# Side-chain swaps in an antibody Fv modelled against a DUF5069 protein

The target was a DUF5069 domain-containing protein from Cystobacterineae, possibly one domain of it. Its site was largely helical, with hydrophobic side chains bordered by polar residues and loops.

Target sequence: MAKTREQKLFGAAVLKTSFQLRGALDSPAFKGIYPGVLRDLGIEDSDVDAFIEANRDAVEKAARGQP

Starting Fv: VH: QVQLQQSGAELMKPGASVKISCKSTGYSITEFNMEWIKQRPGHGLEWIGEIYAGKGKRNYNEKFKGKATFTADTSSNTAYMQLSSLTFEDSAVYYCAREDPDDLSRVLDYWGQGTSVTVSS VL: DIVMTQSPSSLSASLGGRVTITCKASQDLFYHLGWYQHRPGKGPRLLIHYTKYLEPGIPSRFSGGGSGRDYSFNISNLEPEDIATYYCLQYNPGYTFGGGTKLEIK

Modelled complex:
Amino acid sequence: MAKTREQKLFGAAVLKTSFQLRGALDSPAFKGIYPGVLRDLGIEDSDVDAFIEANRDAVEKAARGQP
Amino acid sequence: QVQLQQSGAELMKPGASVKISCKSTGYSITEFNMEWIKQRPGHGLEWIGEIYAGKGKRNYNEKFKGKATFTADTSSNTAYMQLSSLTFEDSAVYYCAREDPDDLSRVLDYWGQGTSVTVSS
Amino acid sequence: DIVMTQSPSSLSASLGGRVTITCKASQDLFYHLGWYQHRPGKGPRLLIHYTKYLEPGIPSRFSGGGSGRDYSFNISNLEPEDIATYYCLQYNPGYTFGGGTKLEIK
């Protein structure tokens, strides 16, 4: 089943936010995977940032591994 | 340079308790989480839980609540896991492993060599 | 509780060959999945974290991929030291290992 645009944005947002919460956006791990995730999903970093802003509570909950 | 050295093998009877040690060198156990992992013969690995000695915080996998208890002695740089009310299902190799809580990577980068616990009547 | 289903449980392959190991999670992991090597008589060793990021010093013949609930791990150009059991580990939330894959080289 294909993911919707919202599902794609949520997945990328959770990944980015998990690194943001620990101050690790400059880490080699983040730089090594995040651009590839964006390309695979066909979305832009600016769209991910907008999604995080609009959905912060849900994204942060998922980034901490909470249901 | 980072090394986790575990205590030796234990032969135990059902109903007893055992305490496994994990001595760290090359870093302070107050700076990292210590994770505990169980490996039964013929089975995979199971996460038991963790202790952050720097703040005395402990998290247990629900399956192991009441079975495992974590403590630490920061002066000897040593973490401990006690297993209570031993049964034959507790026969396993137990590992300690290090995790950096500040980067939230949840990477288990260094592991101890394992401690075999055998429970037999 | 998160269920991790790792496949296959064992496999045998030739030197210089390629193998693929998969893990399926009961919920989305959002790339929070690593791969570990456990050689007999040693502690486990981290190979890959966050789905596809190789740890320093790990050869590029090891690779990982996937997203959502479905993740894969590949070893190419198999060498004798690759005889081990391999585990996936999910870490969002807590930690759950896959059942493991015992690799033998014939």

All complexes were modelled, and all binding outcomes were predicted from them rather than measured. Numbering runs sequentially along each chain. Each variant was made from, and compared with, the best design so far, called the template.

## 1. VL position 50

Swapping Y to M at VL position 50 gave lower predicted affinity, and the template was kept. Y50, in CDR-L2, had packed against target L15, F19 and I33 and hydrogen-bonded to R22. The variant could not be placed confidently, perhaps because methionine, although hydrophobic, offers neither a flat ring nor a hydroxyl.

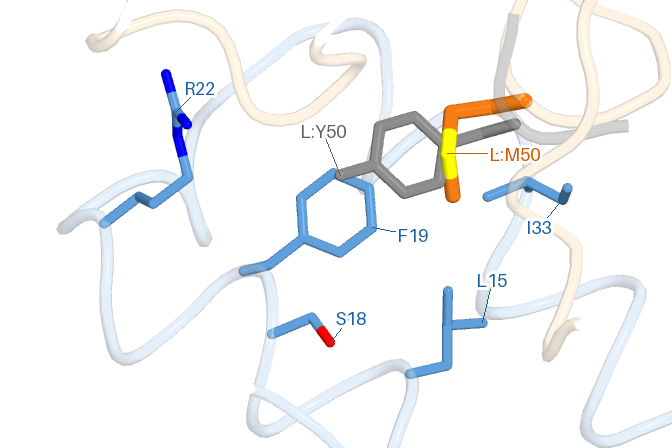
VL Y to M at position 50, with the old side chain gray, the new one orange, and target L15, F19, R22 and I33 blue. Each close-up shows one of several predicted models, with close polar atoms joined by dashes; the text counts only contacts that most of the models share.

## 2. VL position 92

The N to H swap at VL position 92 was predicted to help binding, and it entered the template. N92, in CDR-L3, had hydrogen-bonded to the backbone of target A62 and G65. H92 bonded to the backbone of A62 and A63 and also packed against A63. Its ring probably suited this helix end by combining hydrogen bonding with a broader contact surface.

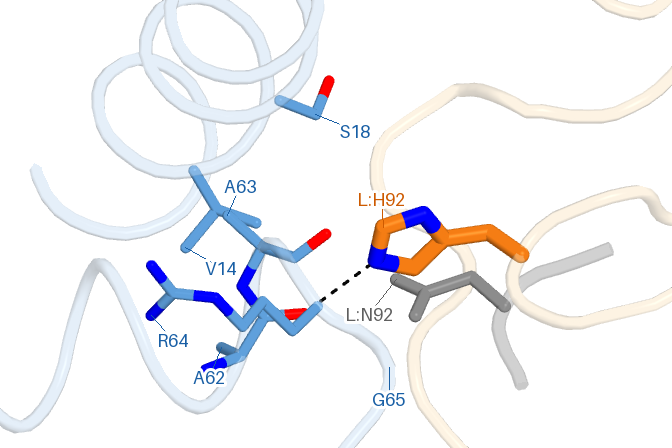
VL N to H at position 92, beside target A62, A63, R64 and G65.

## 3. VH position 104 and VL position 50

The variant with L to I at VH position 104 and Y to R at VL position 50 probably bound far worse, and was discarded. L104, in CDR-H3, had packed against target R22 and A24 and made a backbone hydrogen bond with R22. No reliable pose emerged. Replacing Y50 with a positive charge near R22 may have been unfavorable, but the branching of isoleucine could also have contributed.

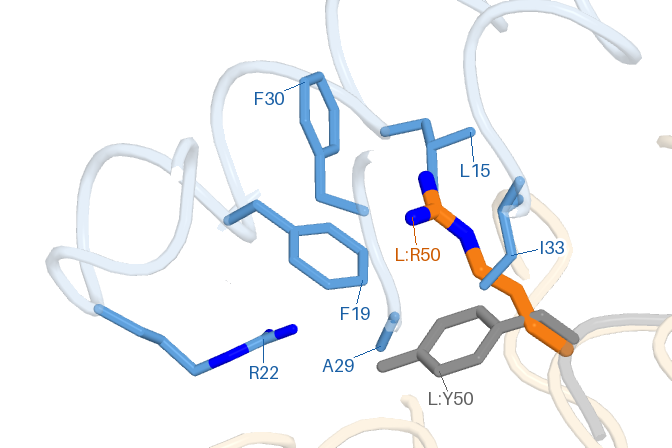
VL Y to R at position 50, overlaid on the earlier pose near target F19, R22 and I33.

## 4. VH position 103 and VL position 53

With D to E at VH position 103 and Y to T at VL position 53, predicted binding strength rose far above the template's, and both swaps were carried forward. D103 had grazed target S27, P28 and A29, whereas E103 made no lasting contact. Y53 had packed against target I33 and hydrogen-bonded to its backbone, whereas T53 only brushed G32 and I33.

Nearby, VL K52 gained packing against I33, and VL Y50 exchanged target L15 for A29. The smaller threonine may have let CDR-L2 settle differently, although neither swap was tested alone.

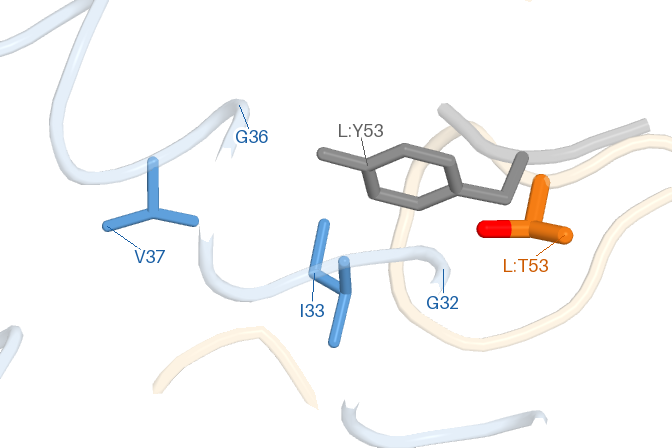
VL Y to T at position 53, beside target G32, I33, G36 and V37.

## 5. VH position 104 and VL position 31

With L to F at VH position 104 and Y to H at VL position 31, the binder was expected to bind much less avidly, so the template stood. Y31, in CDR-L1, had packed against target L15 and V37, and L104 against A24. The variant's placement was uncertain. A smaller, more polar ring may have suited the L15 and V37 patch poorly, but its effect could not be separated from that of F104.

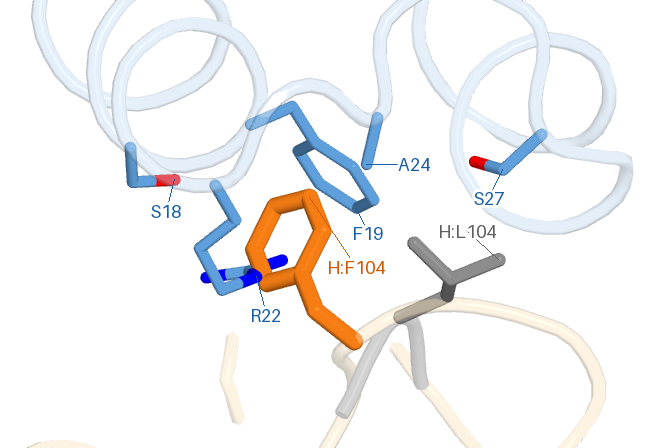
VH L to F at position 104, overlaid on the earlier pose near target R22, A24 and S27.

## 6. VL position 30

Swapping F to L at VL position 30 gave much lower predicted affinity and was not retained. This CDR-L1 ring had covered target F10, G11, V14 and A62, and with leucine no dependable pose was found. Hydrophobicity alone seemed insufficient, possibly because the surface left open by glycine and alanine called for a broad, flat side chain.

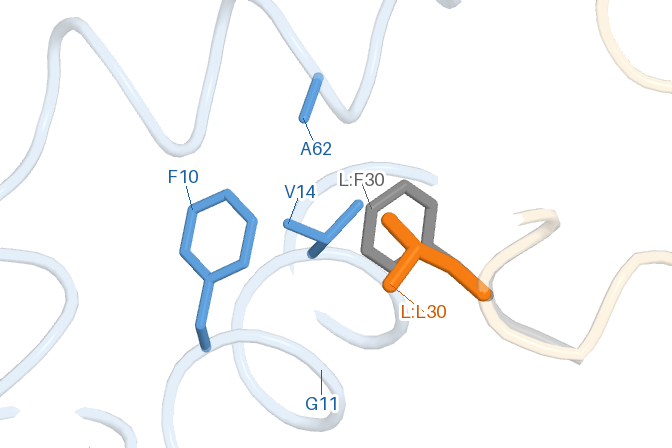
VL F to L at position 30, overlaid on the earlier pose with target F10, G11, V14 and A62.

## 7. VL position 31

The Y to F swap at VL position 31 was predicted to hurt binding severely, and Y31 stayed. F31 still packed against target L15 and V37, so its own contacts did not explain the loss. However, VL Y50 lost its hydrogen bond to target R22 and shifted its packing from A29 to L15. The hydroxyl of Y31 may therefore have helped to position the wider interface.

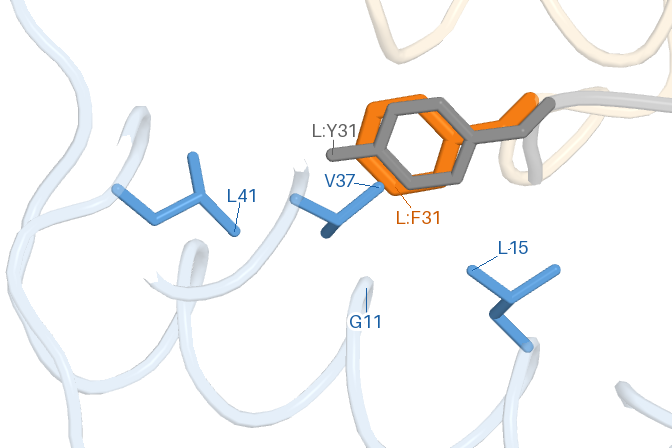
VL Y to F at position 31, among target G11, L15, V37 and L41.

## 8. VH position 104 and VL position 32

The variant with L to Y at VH position 104 and H to N at VL position 32 probably bound far worse, and neither swap was kept. Y104 packed against target A24 and S27 but lacked the backbone hydrogen bond to R22. N32, in CDR-L1, lost the histidine's hydrogen bond to target S18 and found no stable partner. Tyrosine may have been too bulky or asparagine too short, and either lost bond could have mattered.

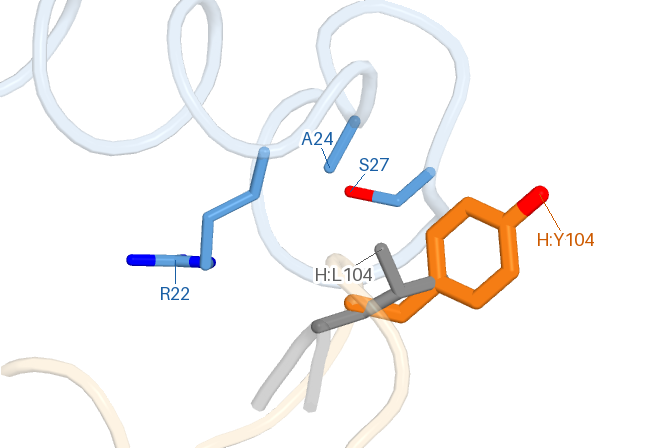
VH L to Y at position 104, beside target R22, A24 and S27.

## 9. VL positions 32 and 50

For H to V at VL position 32 with Y to R at VL position 50, modelled binding strength fell far below the template's, and the pair was dropped. No trustworthy pose was obtained. Valine could not reproduce the side-chain hydrogen bond to target S18, and arginine removed the ring that had lain against target F19, A29 and I33. Their separate costs remained unknown.

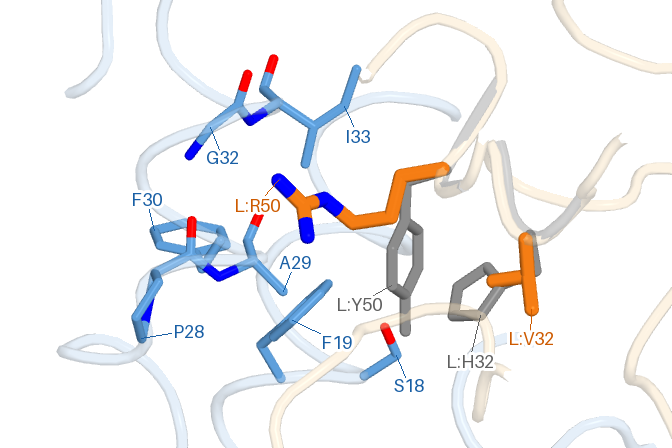
VL H to V at position 32 and Y to R at position 50, overlaid on the earlier pose near target S18, F19 and I33.

## 10. VL position 31

With Y to L at VL position 31, the binder was expected to bind far less avidly, and the template was unchanged. Leucine might have matched target L15 and V37 chemically, yet the complex could not be modelled with confidence. Together with the phenylalanine result, this suggested that the position needed tyrosine's reach and hydroxyl as well as a nonpolar surface.

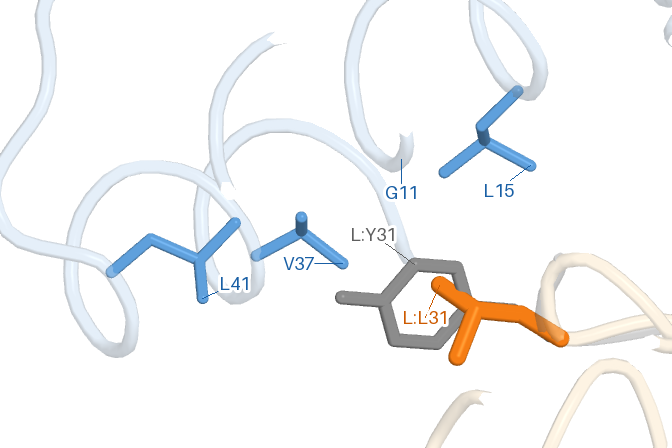
VL Y to L at position 31, overlaid on the earlier pose near target L15, V37 and L41.

## 11. VL positions 31 and 93

Swapping Y to H at VL position 31 and P to Y at VL position 93 gave much lower predicted affinity, and both were set aside. P93, in CDR-L3, had rested against target G65. The variant had no well-defined pose. Removing Y31 from target L15 and V37 could plausibly account for the decline, leaving the effect of Y93 unresolved.

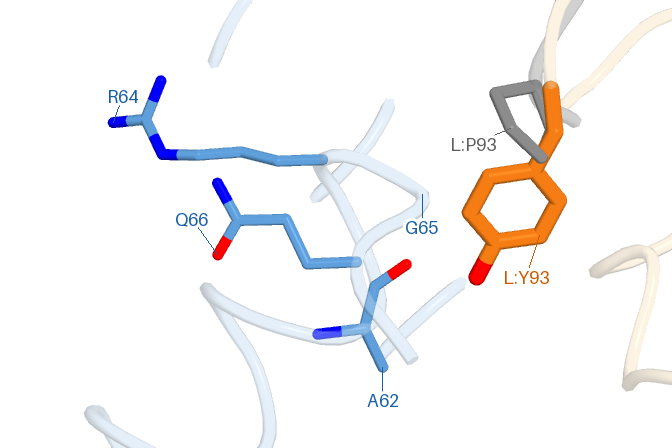
VL P to Y at position 93, overlaid on the earlier pose near target A62, G65 and Q66.

## 12. VH position 104 and VL position 31

Combining L to K at VH position 104 with Y to L at VL position 31 was predicted to hurt binding greatly, and the template remained. The binding geometry was again uncertain. Lysine might have been repelled by target R22, but L31 alone had already caused a large predicted loss, so little could be inferred about K104.

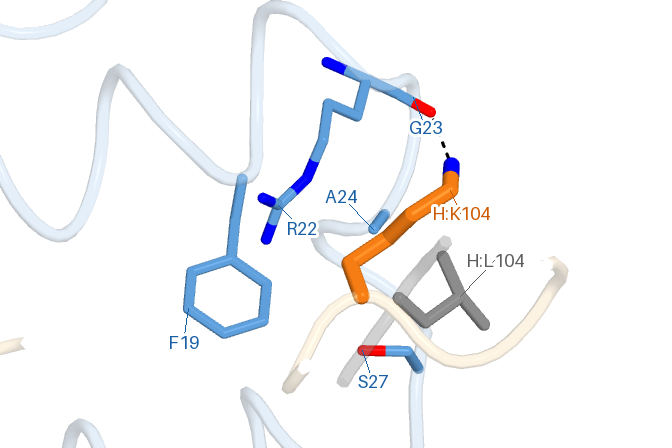
VH L to K at position 104, near target F19, R22, A24 and S27.

## 13. VH position 104 and VL position 93

The variant with L to E at VH position 104 and P to F at VL position 93 probably bound about equally well, and did not replace the template. E104 kept the backbone hydrogen bond to target R22 and the packing against A24, and also reached F19 and S27. F93 lay against target G65, as proline had. Both positions appeared to tolerate change, although opposing effects might have cancelled.

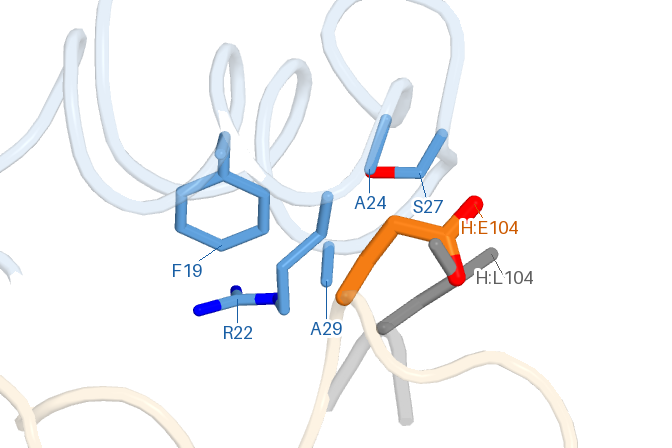
VH L to E at position 104, among target F19, R22, A24 and S27.

## 14. VL position 30

For F to K at VL position 30, predicted binding strength was far lower than the template's, and F30 was retained. No convincing pose was found. As with leucine, the flat ring covering target F10, G11, V14 and A62 was gone, and lysine may have added the cost of bringing a charge to a nonpolar patch.

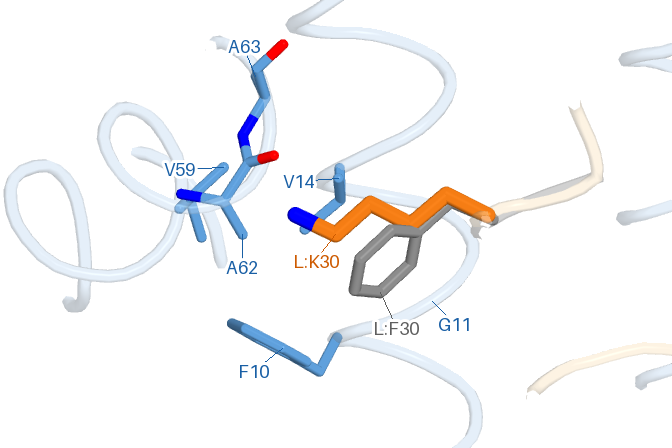
VL F to K at position 30, overlaid on the earlier pose near target F10, G11, V14 and A62.

## 15. VH positions 102 and 104

With D to E at VH position 102 and L to Q at VH position 104, the binder was expected to bind more avidly, and both swaps were adopted. Neither D102 nor E102 made a persistent target contact. Q104 preserved the backbone hydrogen bond to target R22 and the packing against A24, and added packing against R22. Its flexible, polar chain may have suited this edge of the site, although an indirect contribution from E102 could not be excluded.

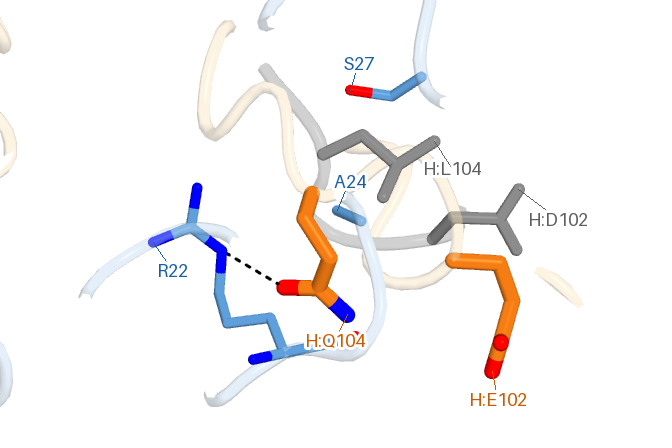
VH D to E at position 102 and L to Q at position 104, near target R22, A24 and S27.

## The best design and the target's preferences

Variant 15 was the best overall, with a confidently modelled interface and far stronger predicted binding than the starting Fv. It carried VH E102, E103 and Q104, and VL T53 and H92.

Final Fv: VH: QVQLQQSGAELMKPGASVKISCKSTGYSITEFNMEWIKQRPGHGLEWIGEIYAGKGKRNYNEKFKGKATFTADTSSNTAYMQLSSLTFEDSAVYYCAREDPEEQSRVLDYWGQGTSVTVSS VL: DIVMTQSPSSLSASLGGRVTITCKASQDLFYHLGWYQHRPGKGPRLLIHYTKTLEPGIPSRFSGGGSGRDYSFNISNLEPEDIATYYCLQYHPGYTFGGGTKLEIK

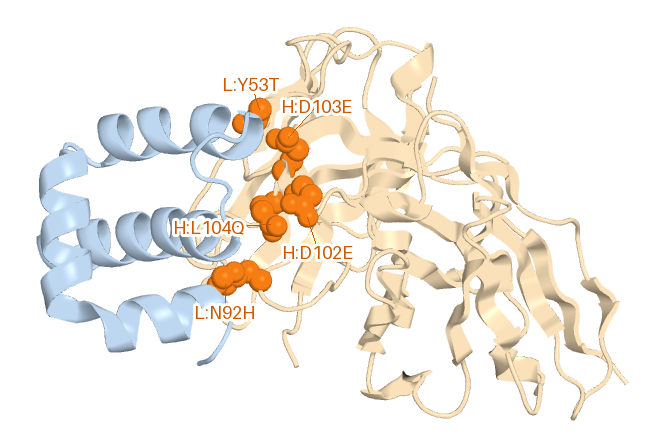
The whole final complex, with the target pale blue, the binder pale orange, and side chains that differ from the start as orange spheres.

The predictions favored an interface built on three VL aromatics: phenylalanine at 30 over target F10, G11, V14 and A62, tyrosine at 31 against L15 and V37, and tyrosine at 50 against F19, A29 and I33, hydrogen-bonded to R22. Polar contacts surrounded them, with VL H32 bonded to target S18, VL K52 salt-bridged to D40, and VL framework S67 bonded to K3.

At the margins, they favored histidine at VL 92 for bonding and packing at target A62 and A63. With less certainty, because these swaps came in pairs, they favored a small residue at VL 53 and glutamine at VH 104 with its backbone bond to R22 intact. Positive charge near R22 looked doubtful, though it was never tested alone, and VH R106 remained close to that like charge. Above all, the predictions argued against replacing the three VL aromatics, even by a swap as small as removing the hydroxyl of Y31.